Substitutions in a nanobody against an archaeal oxidoreductase

The target is a pyridine nucleotide-disulfide oxidoreductase from a Thermoplasmata archaeon, or possibly one domain of it.

Target sequence: MVVEKKEAISIIVYDNHFDKLMMPMIVAQGALAMGWEVNIFYTFFGLQGLMRKRNPKLPGMFRFFTGMIQKKMAKQKVMSYKEFMRSNIEMGAHIWACNMSMEMMGWKKKDMFEGVKVAGVAKYLDMSADASINLAFG

Starting nanobody, numbered sequentially rather than by an antibody scheme: QVQLQESGGGLVQAGGSLRLSCVASGRTSDILSFVWFRQAPGKERKFVAAILPFFDLYAESVKGRFTISRDNAKNTVHLQMNSLKPEDTAVYYCHSIVRKRKEQYWGKGTQVTVSS

In silico complex, binder last:
Amino acid sequence: MVVEKKEAISIIVYDNHFDKLMMPMIVAQGALAMGWEVNIFYTFFGLQGLMRKRNPKLPGMFRFFTGMIQKKMAKQKVMSYKEFMRSNIEMGAHIWACNMSMEMMGWKKKDMFEGVKVAGVAKYLDMSADASINLAFG
Amino acid sequence: QVQLQESGGGLVQAGGSLRLSCVASGRTSDILSFVWFRQAPGKERKFVAAILPFFDLYAESVKGRFTISRDNAKNTVHLQMNSLKPEDTAVYYCHSIVRKRKEQYWGKGTQVTVSS
């Protein structure tokens, strides 16, 4: 029996560094433009990327710039990520927060970006089973 | 609530150029992005180019030859098609992604035919 794949991408994110949080945003926006369904499941350290008032971890290469320049570049990258997240949600990406990770971290849906949904691993597996593309960032 | 109308198609020789237009009317403030698709006879509709909130995106087959642009004052999106090839022959569709994503808005399409 051949299982038919659908035009959907399923992404799991479990790292809170800027590049690991930003790349899913770029891929998601492209997939949305191509008419694909987009599901992104955030768990463990990746869950930090769903918090409105927390910031992605930035790479240590910023230490090669002056303090004022470092602060300006960091602020610009953090703002770019948060704007990208809001844009993807508005364009129809499905963003899922892992319920077990939320309990472990003590983080609540009310503190996350608007439109974030809560689910467990079983939902992630359901989304992934027939998705044409599966990616992991961590 | 959004209407899209394409124009600018036609017959052109290989190597030539065409400029497609897509005019949006209605609740255009809800439009988040514009996308061009094309459909060759007997084939599935394929992605061509998009204007997205943070970047423009092109199919590899058209990169460097096609340019998508937006005229905000006229709610119009253009697809400048240069160095046209016979394989670019298709009906070209304008599509908009809108804030209330349950509604999909498509134009009726415009035929592009590239003769060898």

Every structure and outcome here is a computed prediction, not a measurement.

The first variant puts phenylalanine in place of the binder's Leu32, histidine in place of Leu52 and isoleucine in place of Phe55. In CDR1, Leu32 touches target Glu90 and Met91. In CDR2, Leu52 meets target Gln29 and Ala33, and Phe55 meets Ile26, Gln29 and Phe84. With these substitutions, the nanobody is predicted to bind far worse. No reliable bound arrangement emerges. Reshaping several nonpolar contacts may spoil the fit, and the starting design remains the parent.

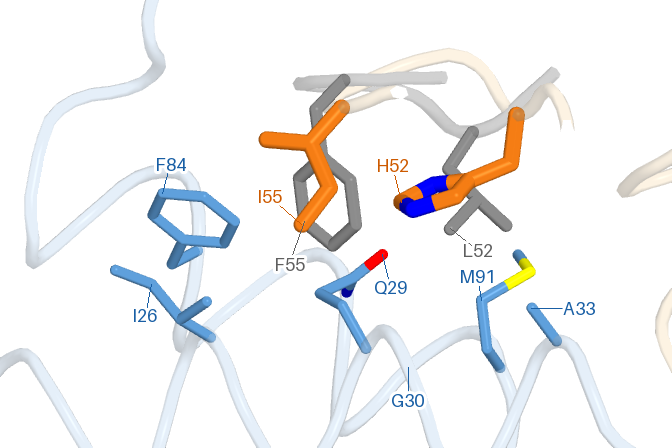
Isoleucine at 55 and histidine at 52 near target Gln29, Ala33 and Phe84, with old side chains gray, new ones orange and target residues blue. In every panel, a dashed line is a polar contact in that particular model; the text counts only contacts that most of the models share.

Next comes proline in place of binder Leu32, which rests against target Glu90 and Met91. The substitution reduces predicted affinity. Proline keeps only Met91, while in CDR3, Ile97 loses target Met91 and Arg101 loses Gly92. Its short, rigid ring probably cannot match leucine's reach.

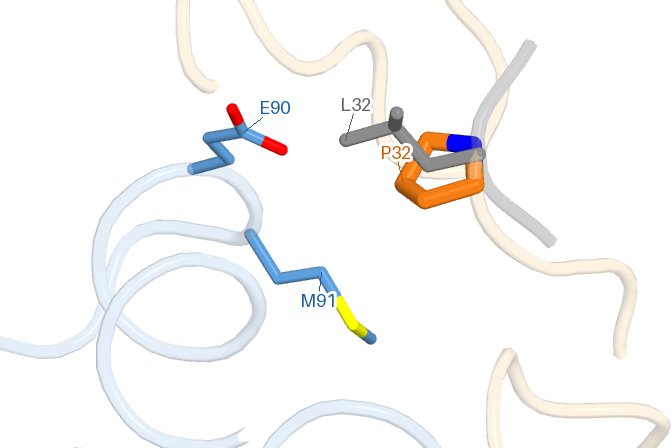
Proline in place of Leu32, beside target Glu90 and Met91.

Let's take valine in place of Pro53, threonine in place of Ile97 and lysine in place of Arg99. Pro53 touches target Gln29 and Met91, Ile97 also touches Met91, and Arg99 forms a salt bridge with Glu90. The combination badly hurts predicted binding. The nanobody has no dependable placement, perhaps because the nonpolar cover around Met91 is disturbed.

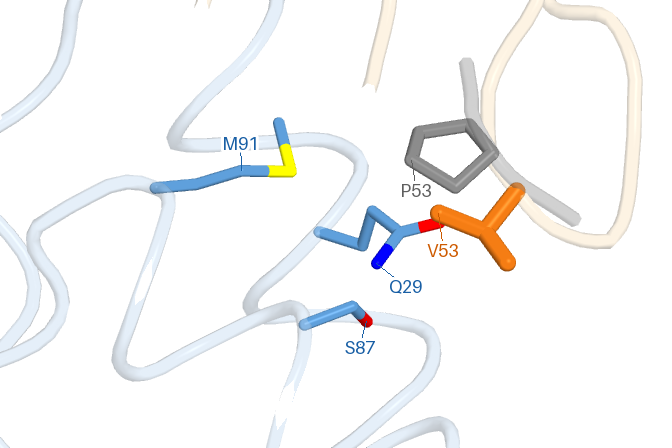
Valine in place of Pro53, with target Gln29, Ser87 and Met91.

Isoleucine goes in place of Ala50, a CDR2 residue that only grazes target Ala33. The predicted outcome for target engagement is a large loss. There is no trustworthy complex to inspect, but a bulky, branched side chain may not fit where a methyl group did.

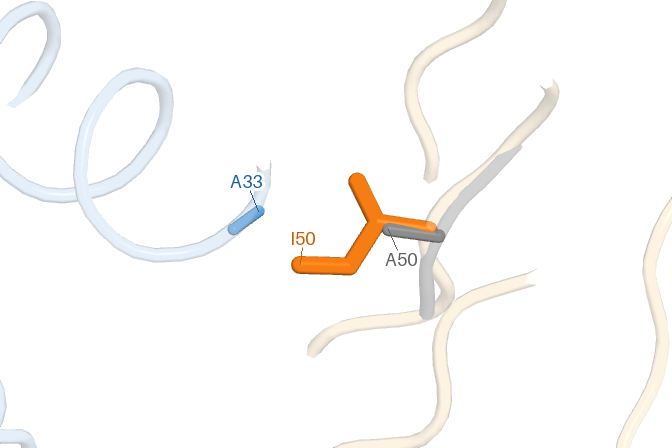
Isoleucine in place of Ala50 near target Ala33, overlaid on the parent's pose.

Serines go in place of Asp30 and Arg101, and glycine in place of Lys102. Only Arg101 has a consistent partner, target Gly92. With these in place, the binder is expected to bind about the same, so the parent stays. Ser101 brushes target Glu90, and Gly102 forms a backbone-to-backbone hydrogen bond with it, possibly offsetting the lost packing.

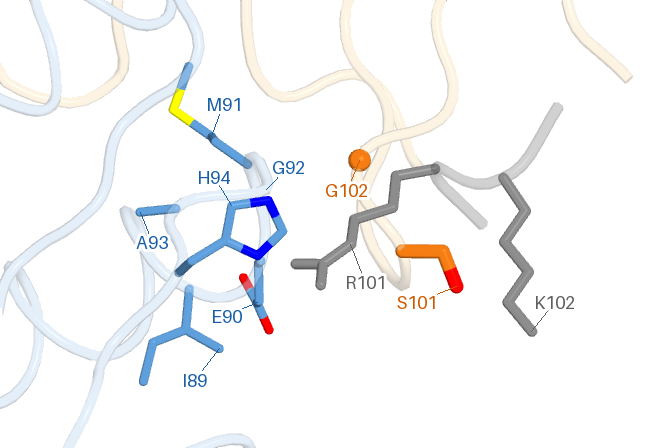
Serine at 101 and glycine at 102, with target Glu90 and Gly92.

Now phenylalanine goes in place of Leu52, tyrosine in place of Phe54 and isoleucine in place of Arg99. Leu52 touches target Gln29 and Ala33, and Arg99 pairs with Glu90. Phe54 lies against target Glu83, Phe84 and Ser87, its backbone hydrogen bonding to Gln29. These substitutions sharply reduce predicted affinity. No convincing complex forms, and either crowding in CDR2 or removal of the salt bridge could be responsible.

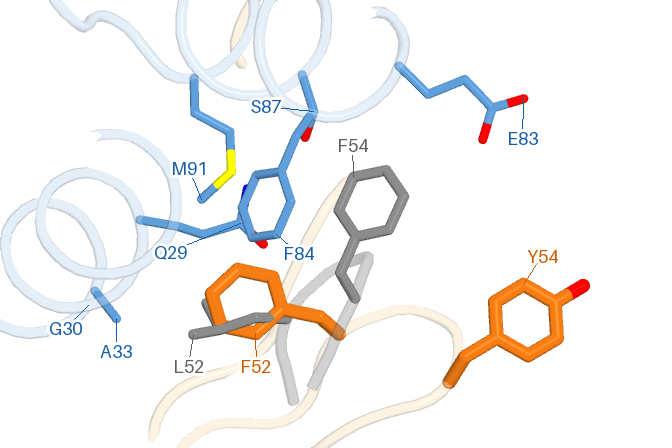
Tyrosine at 54 and phenylalanine at 52, overlaid on the parent's pose, with target Gln29, Ala33 and Phe84.

Consider isoleucine in place of Leu57, alanine in place of Ile97 and tyrosine in place of Arg101. The originals touch target Gly30, Met91 and Gly92, respectively. This set greatly hurts modelled binding. The binder's position becomes uncertain. Alanine may be too short to cover Met91, though its effect is not isolated.

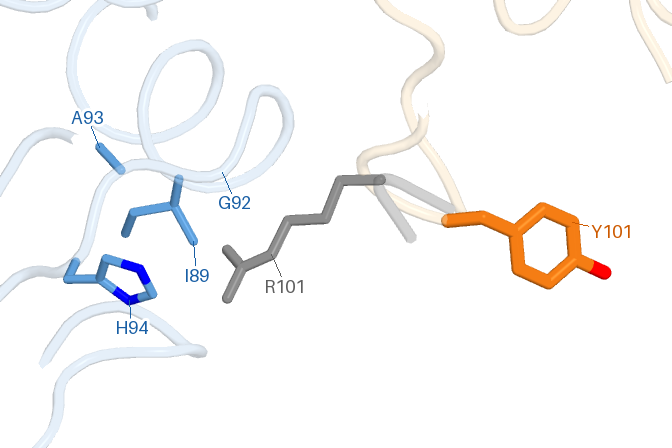
Tyrosine in place of Arg101, near target Gly92 and His94.

Leucine goes in place of Phe54, whose ring meets target Glu83, Phe84 and Ser87. The computed outcome is a loss of engagement. Leucine keeps Glu83 and Phe84 but gives up Ser87 and the backbone bond to Gln29, suggesting that the broad ring fits this helix better.

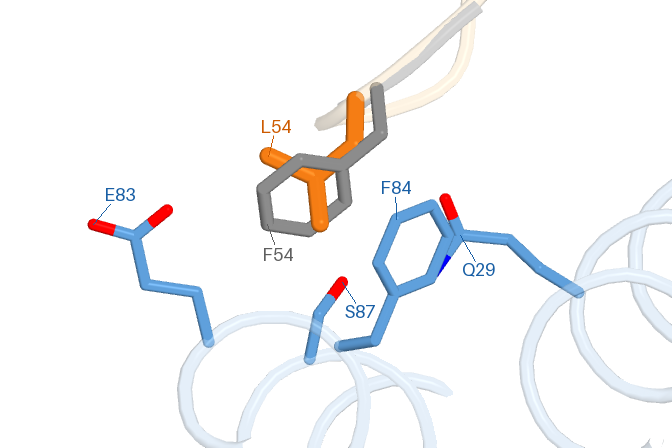
Leucine in place of Phe54, with target Gln29, Glu83, Phe84 and Ser87.

Another variant has methionine in place of that same Phe54, isoleucine in place of Leu57, which touches target Gly30, and leucine in place of Ile97, which touches Met91. With these in place, predicted binding is worse. Met54 preserves the ring's contacts and Leu97 still reaches Met91, but Ile57 loses Gly30 and Arg101 loses Gly92. Shape seems to matter even among similarly greasy residues.

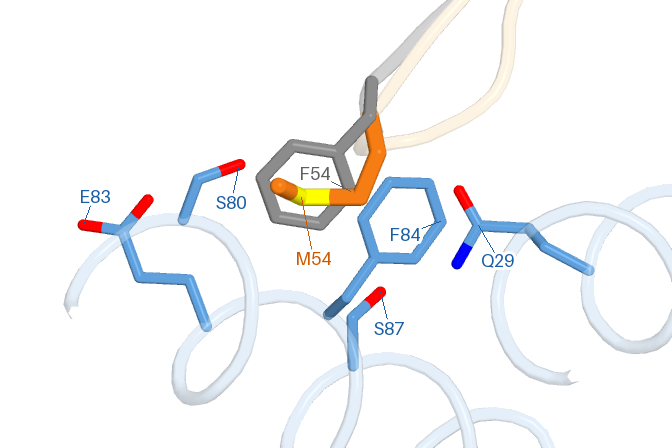
Methionine in place of Phe54, with target Gln29, Glu83, Phe84 and Ser87.

Glycine goes in place of Arg101, the CDR3 residue leaning on target Gly92. The substitution enhances predicted affinity, and this variant becomes the parent. Glycine makes no lasting contact itself. However, binder Lys100 now touches target Gly92 and forms a backbone-to-backbone hydrogen bond with Glu90, while Ile97 gains target Ala33. Glycine's flexibility probably lets the loop settle against the end of the helix.

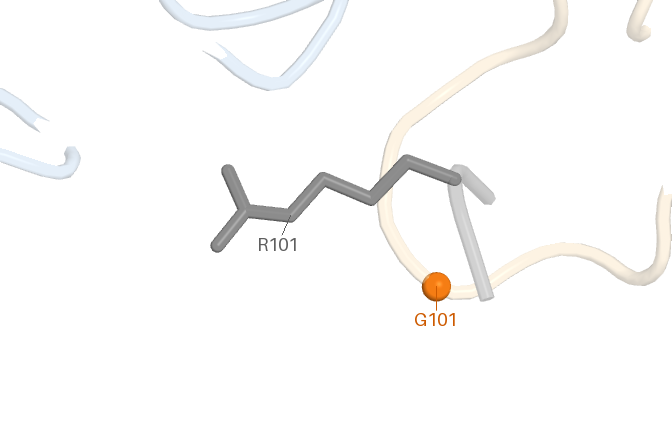
Glycine in place of Arg101, with the earlier binder overlaid on the new pose.

Let's talk about proline in place of Leu57, which sits against target Gly30. It severely hurts predicted binding. That contact disappears, and binder Ile97 and Lys100 lose target Ala33 and Gly92, respectively. Isoleucine also failed to hold Gly30, so leucine's reach may matter, and proline may additionally distort the backbone.

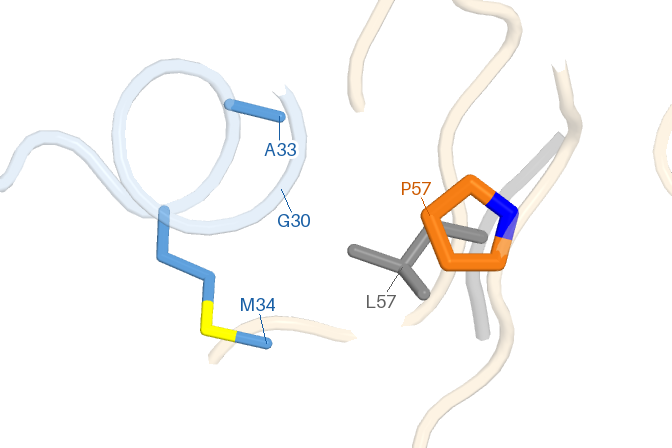
Proline in place of Leu57, with target Gly30, Ala33 and Met34.

Serine goes in place of Pro53, threonine in place of Phe54 and phenylalanine in place of Ile97. On the target, Pro53 touches Gln29 and Met91, Phe54 touches Glu83, Phe84 and Ser87, and Ile97 touches Ala33 and Met91. The predicted outcome is a large loss of engagement. Ser53 skims target Lys77 and Met79, while Thr54 meets Val78 and Phe84 and hydrogen bonds to the Met79 backbone. Phe97 touches target Leu32 and Met91, but binder Lys100 loses its bond to Glu90. The more polar CDR2 appears to slide out of position.

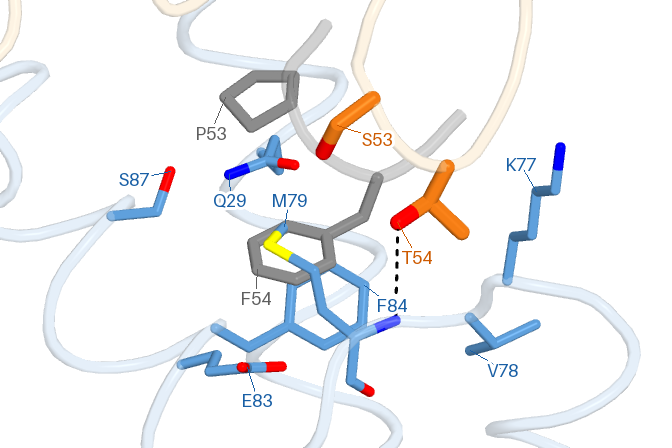
Threonine at 54 and serine at 53, with target Lys77, Val78, Met79 and Phe84.

Glutamates go in place of Asp30 and Lys100, and methionine in place of Phe34. Only Lys100 steadily engages the target, at Glu90 and Gly92, and it sits near the target's similarly charged Lys117. With these in place, the binder is expected to bind worse. Glu100 loses the backbone bond and only grazes Glu90 and Gly92. Reversing the charge may trade repulsion from Lys117 for repulsion from Glu90.

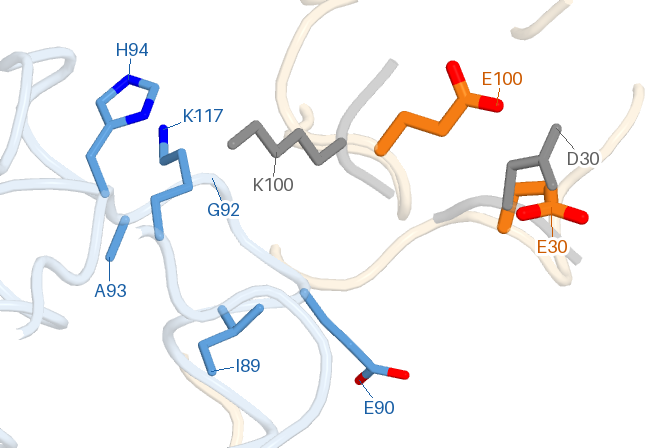
Glutamates at 100 and 30, with target Glu90, Gly92 and Lys117.

Next are aspartate in place of Val35, isoleucine in place of Leu52 and glutamine in place of Pro53. Val35 touches target Ala33, Leu52 touches Gln29 and Ala33, and Pro53 touches Gln29 and Met91. The substitutions greatly reduce computed affinity. No credible binding geometry remains to explain why, although burying a charge beside Ala33 would likely be costly.

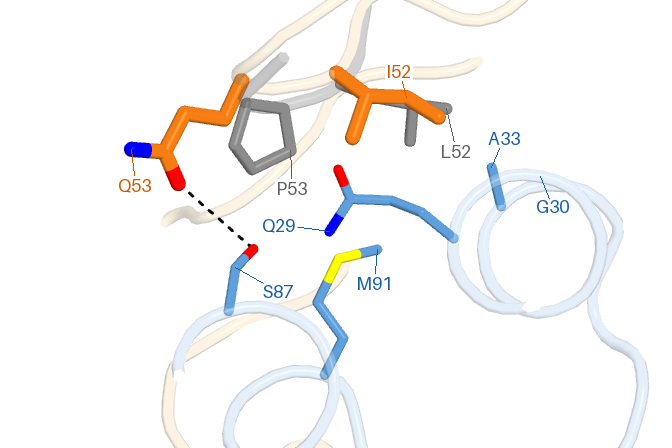
Isoleucine at 52 and glutamine at 53, with target Gln29, Ala33 and Met91.

Let's look at asparagine in place of Lys100, glycine in place of Lys102 and arginine in place of Gln104. Lys100 contacts target Glu90 and Gly92 near Lys117, while the others have no regular partner. The combination helps predicted binding and becomes the parent. Asn100 and Gly102 both bond through their backbones to that of Glu90, and Arg104 hydrogen bonds to the backbone of target Leu32. The Gly92 contact goes, as does Ile97's contact with target Ala33. New bonds and less repulsion from Lys117 may outweigh this, but no single substitution can take the credit.

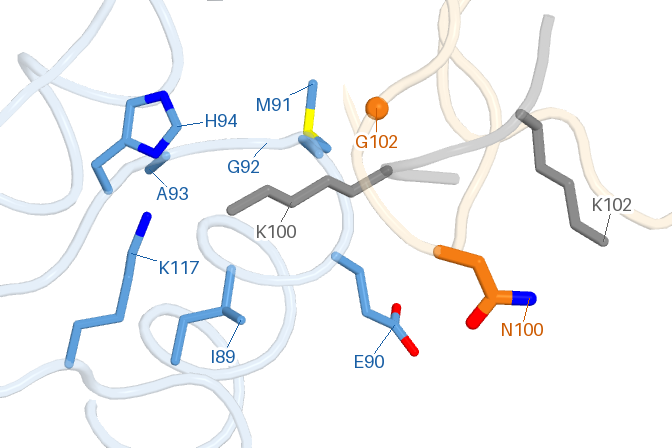
Asparagine at 100 and glycine at 102, with target Glu90, Gly92 and Lys117.

Methionine now goes in place of binder Phe34 alone, a CDR1 residue without a stable target contact. The predicted outcome is essentially no change, and the parent stays. Methionine finds no partner either, which suggests that the glutamates accompanying it earlier were behind that loss.

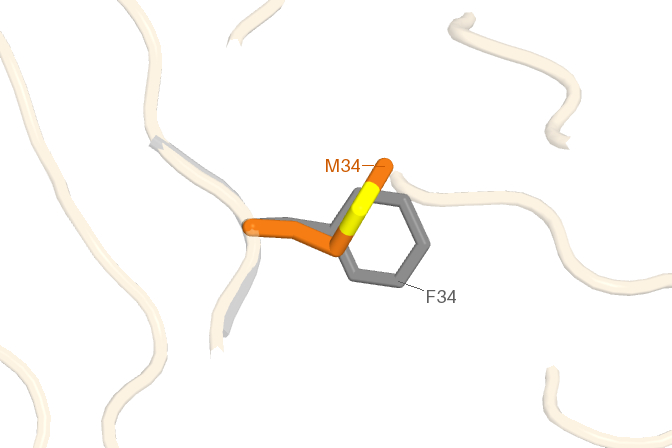
Methionine in place of binder Phe34.

Aspartate goes in place of Ser33, methionine in place of Leu52 and phenylalanine in place of Ile97. Ser33 grazes target Met91, Ile97 rests on it, and Leu52 meets Gln29 and Ala33. With these in place, modelled binding is far worse. All three positions keep their partners and Met52 adds Met91, but binder Pro53 loses both Gln29 and Met91. The larger side chains may crowd it out, or aspartate may be unwelcome beside a nonpolar patch.

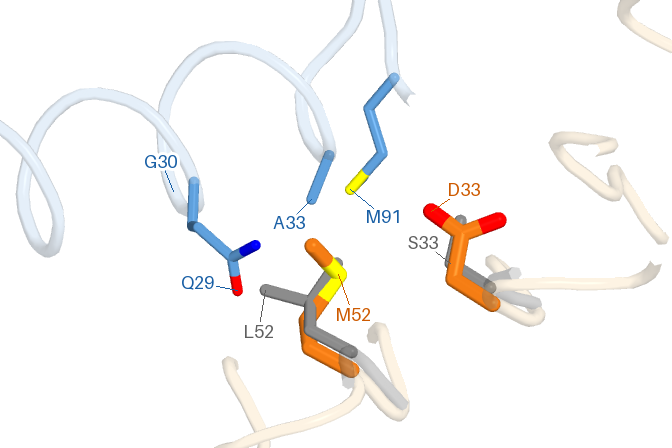
Methionine at 52 and aspartate at 33, with target Gln29, Ala33 and Met91.

The best design overall carries asparagine in place of Lys100, glycines in place of Arg101 and Lys102, and arginine in place of Gln104. It is predicted to bind better than the start, with moderate confidence in the interface.

Final sequence: QVQLQESGGGLVQAGGSLRLSCVASGRTSDILSFVWFRQAPGKERKFVAAILPFFDLYAESVKGRFTISRDNAKNTVHLQMNSLKPEDTAVYYCHSIVRNGGERYWGKGTQVTVSS

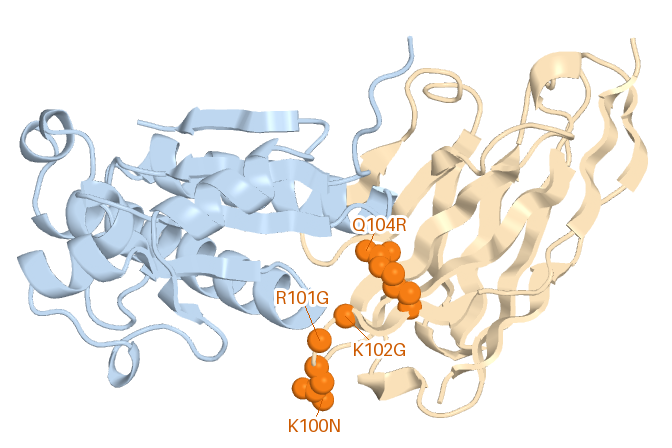
The final complex, with the target pale blue, the binder pale orange and the substituted side chains as orange spheres.

For this target, the predictions favor a closely fitted nonpolar surface against its helices. In CDR2, that means Leu52 and Pro53 around target Gln29, aromatic rings at 54 and 55 against Phe84, and Leu57 over Gly30, with a small residue at 50. Binder Leu32 and Ile97 cover target Met91, while framework Phe37 and Phe47, never varied, cover Met34. Single substitutions support keeping binder Leu32, Ala50, Phe54 and Leu57, and the case for the others is less direct.

In CDR3, the predictions favor a flexible, uncharged stretch of Asn100, Gly101 and Gly102 that offers backbone hydrogen bonds to target Glu90. It is flanked by Arg99, which forms the salt bridge, and Arg104, which reaches the backbone of target Leu32. They disfavor proline at binder positions 32 and 57, bulk at 50 and, less certainly, polar replacements in the nonpolar patch or a negative charge at 100.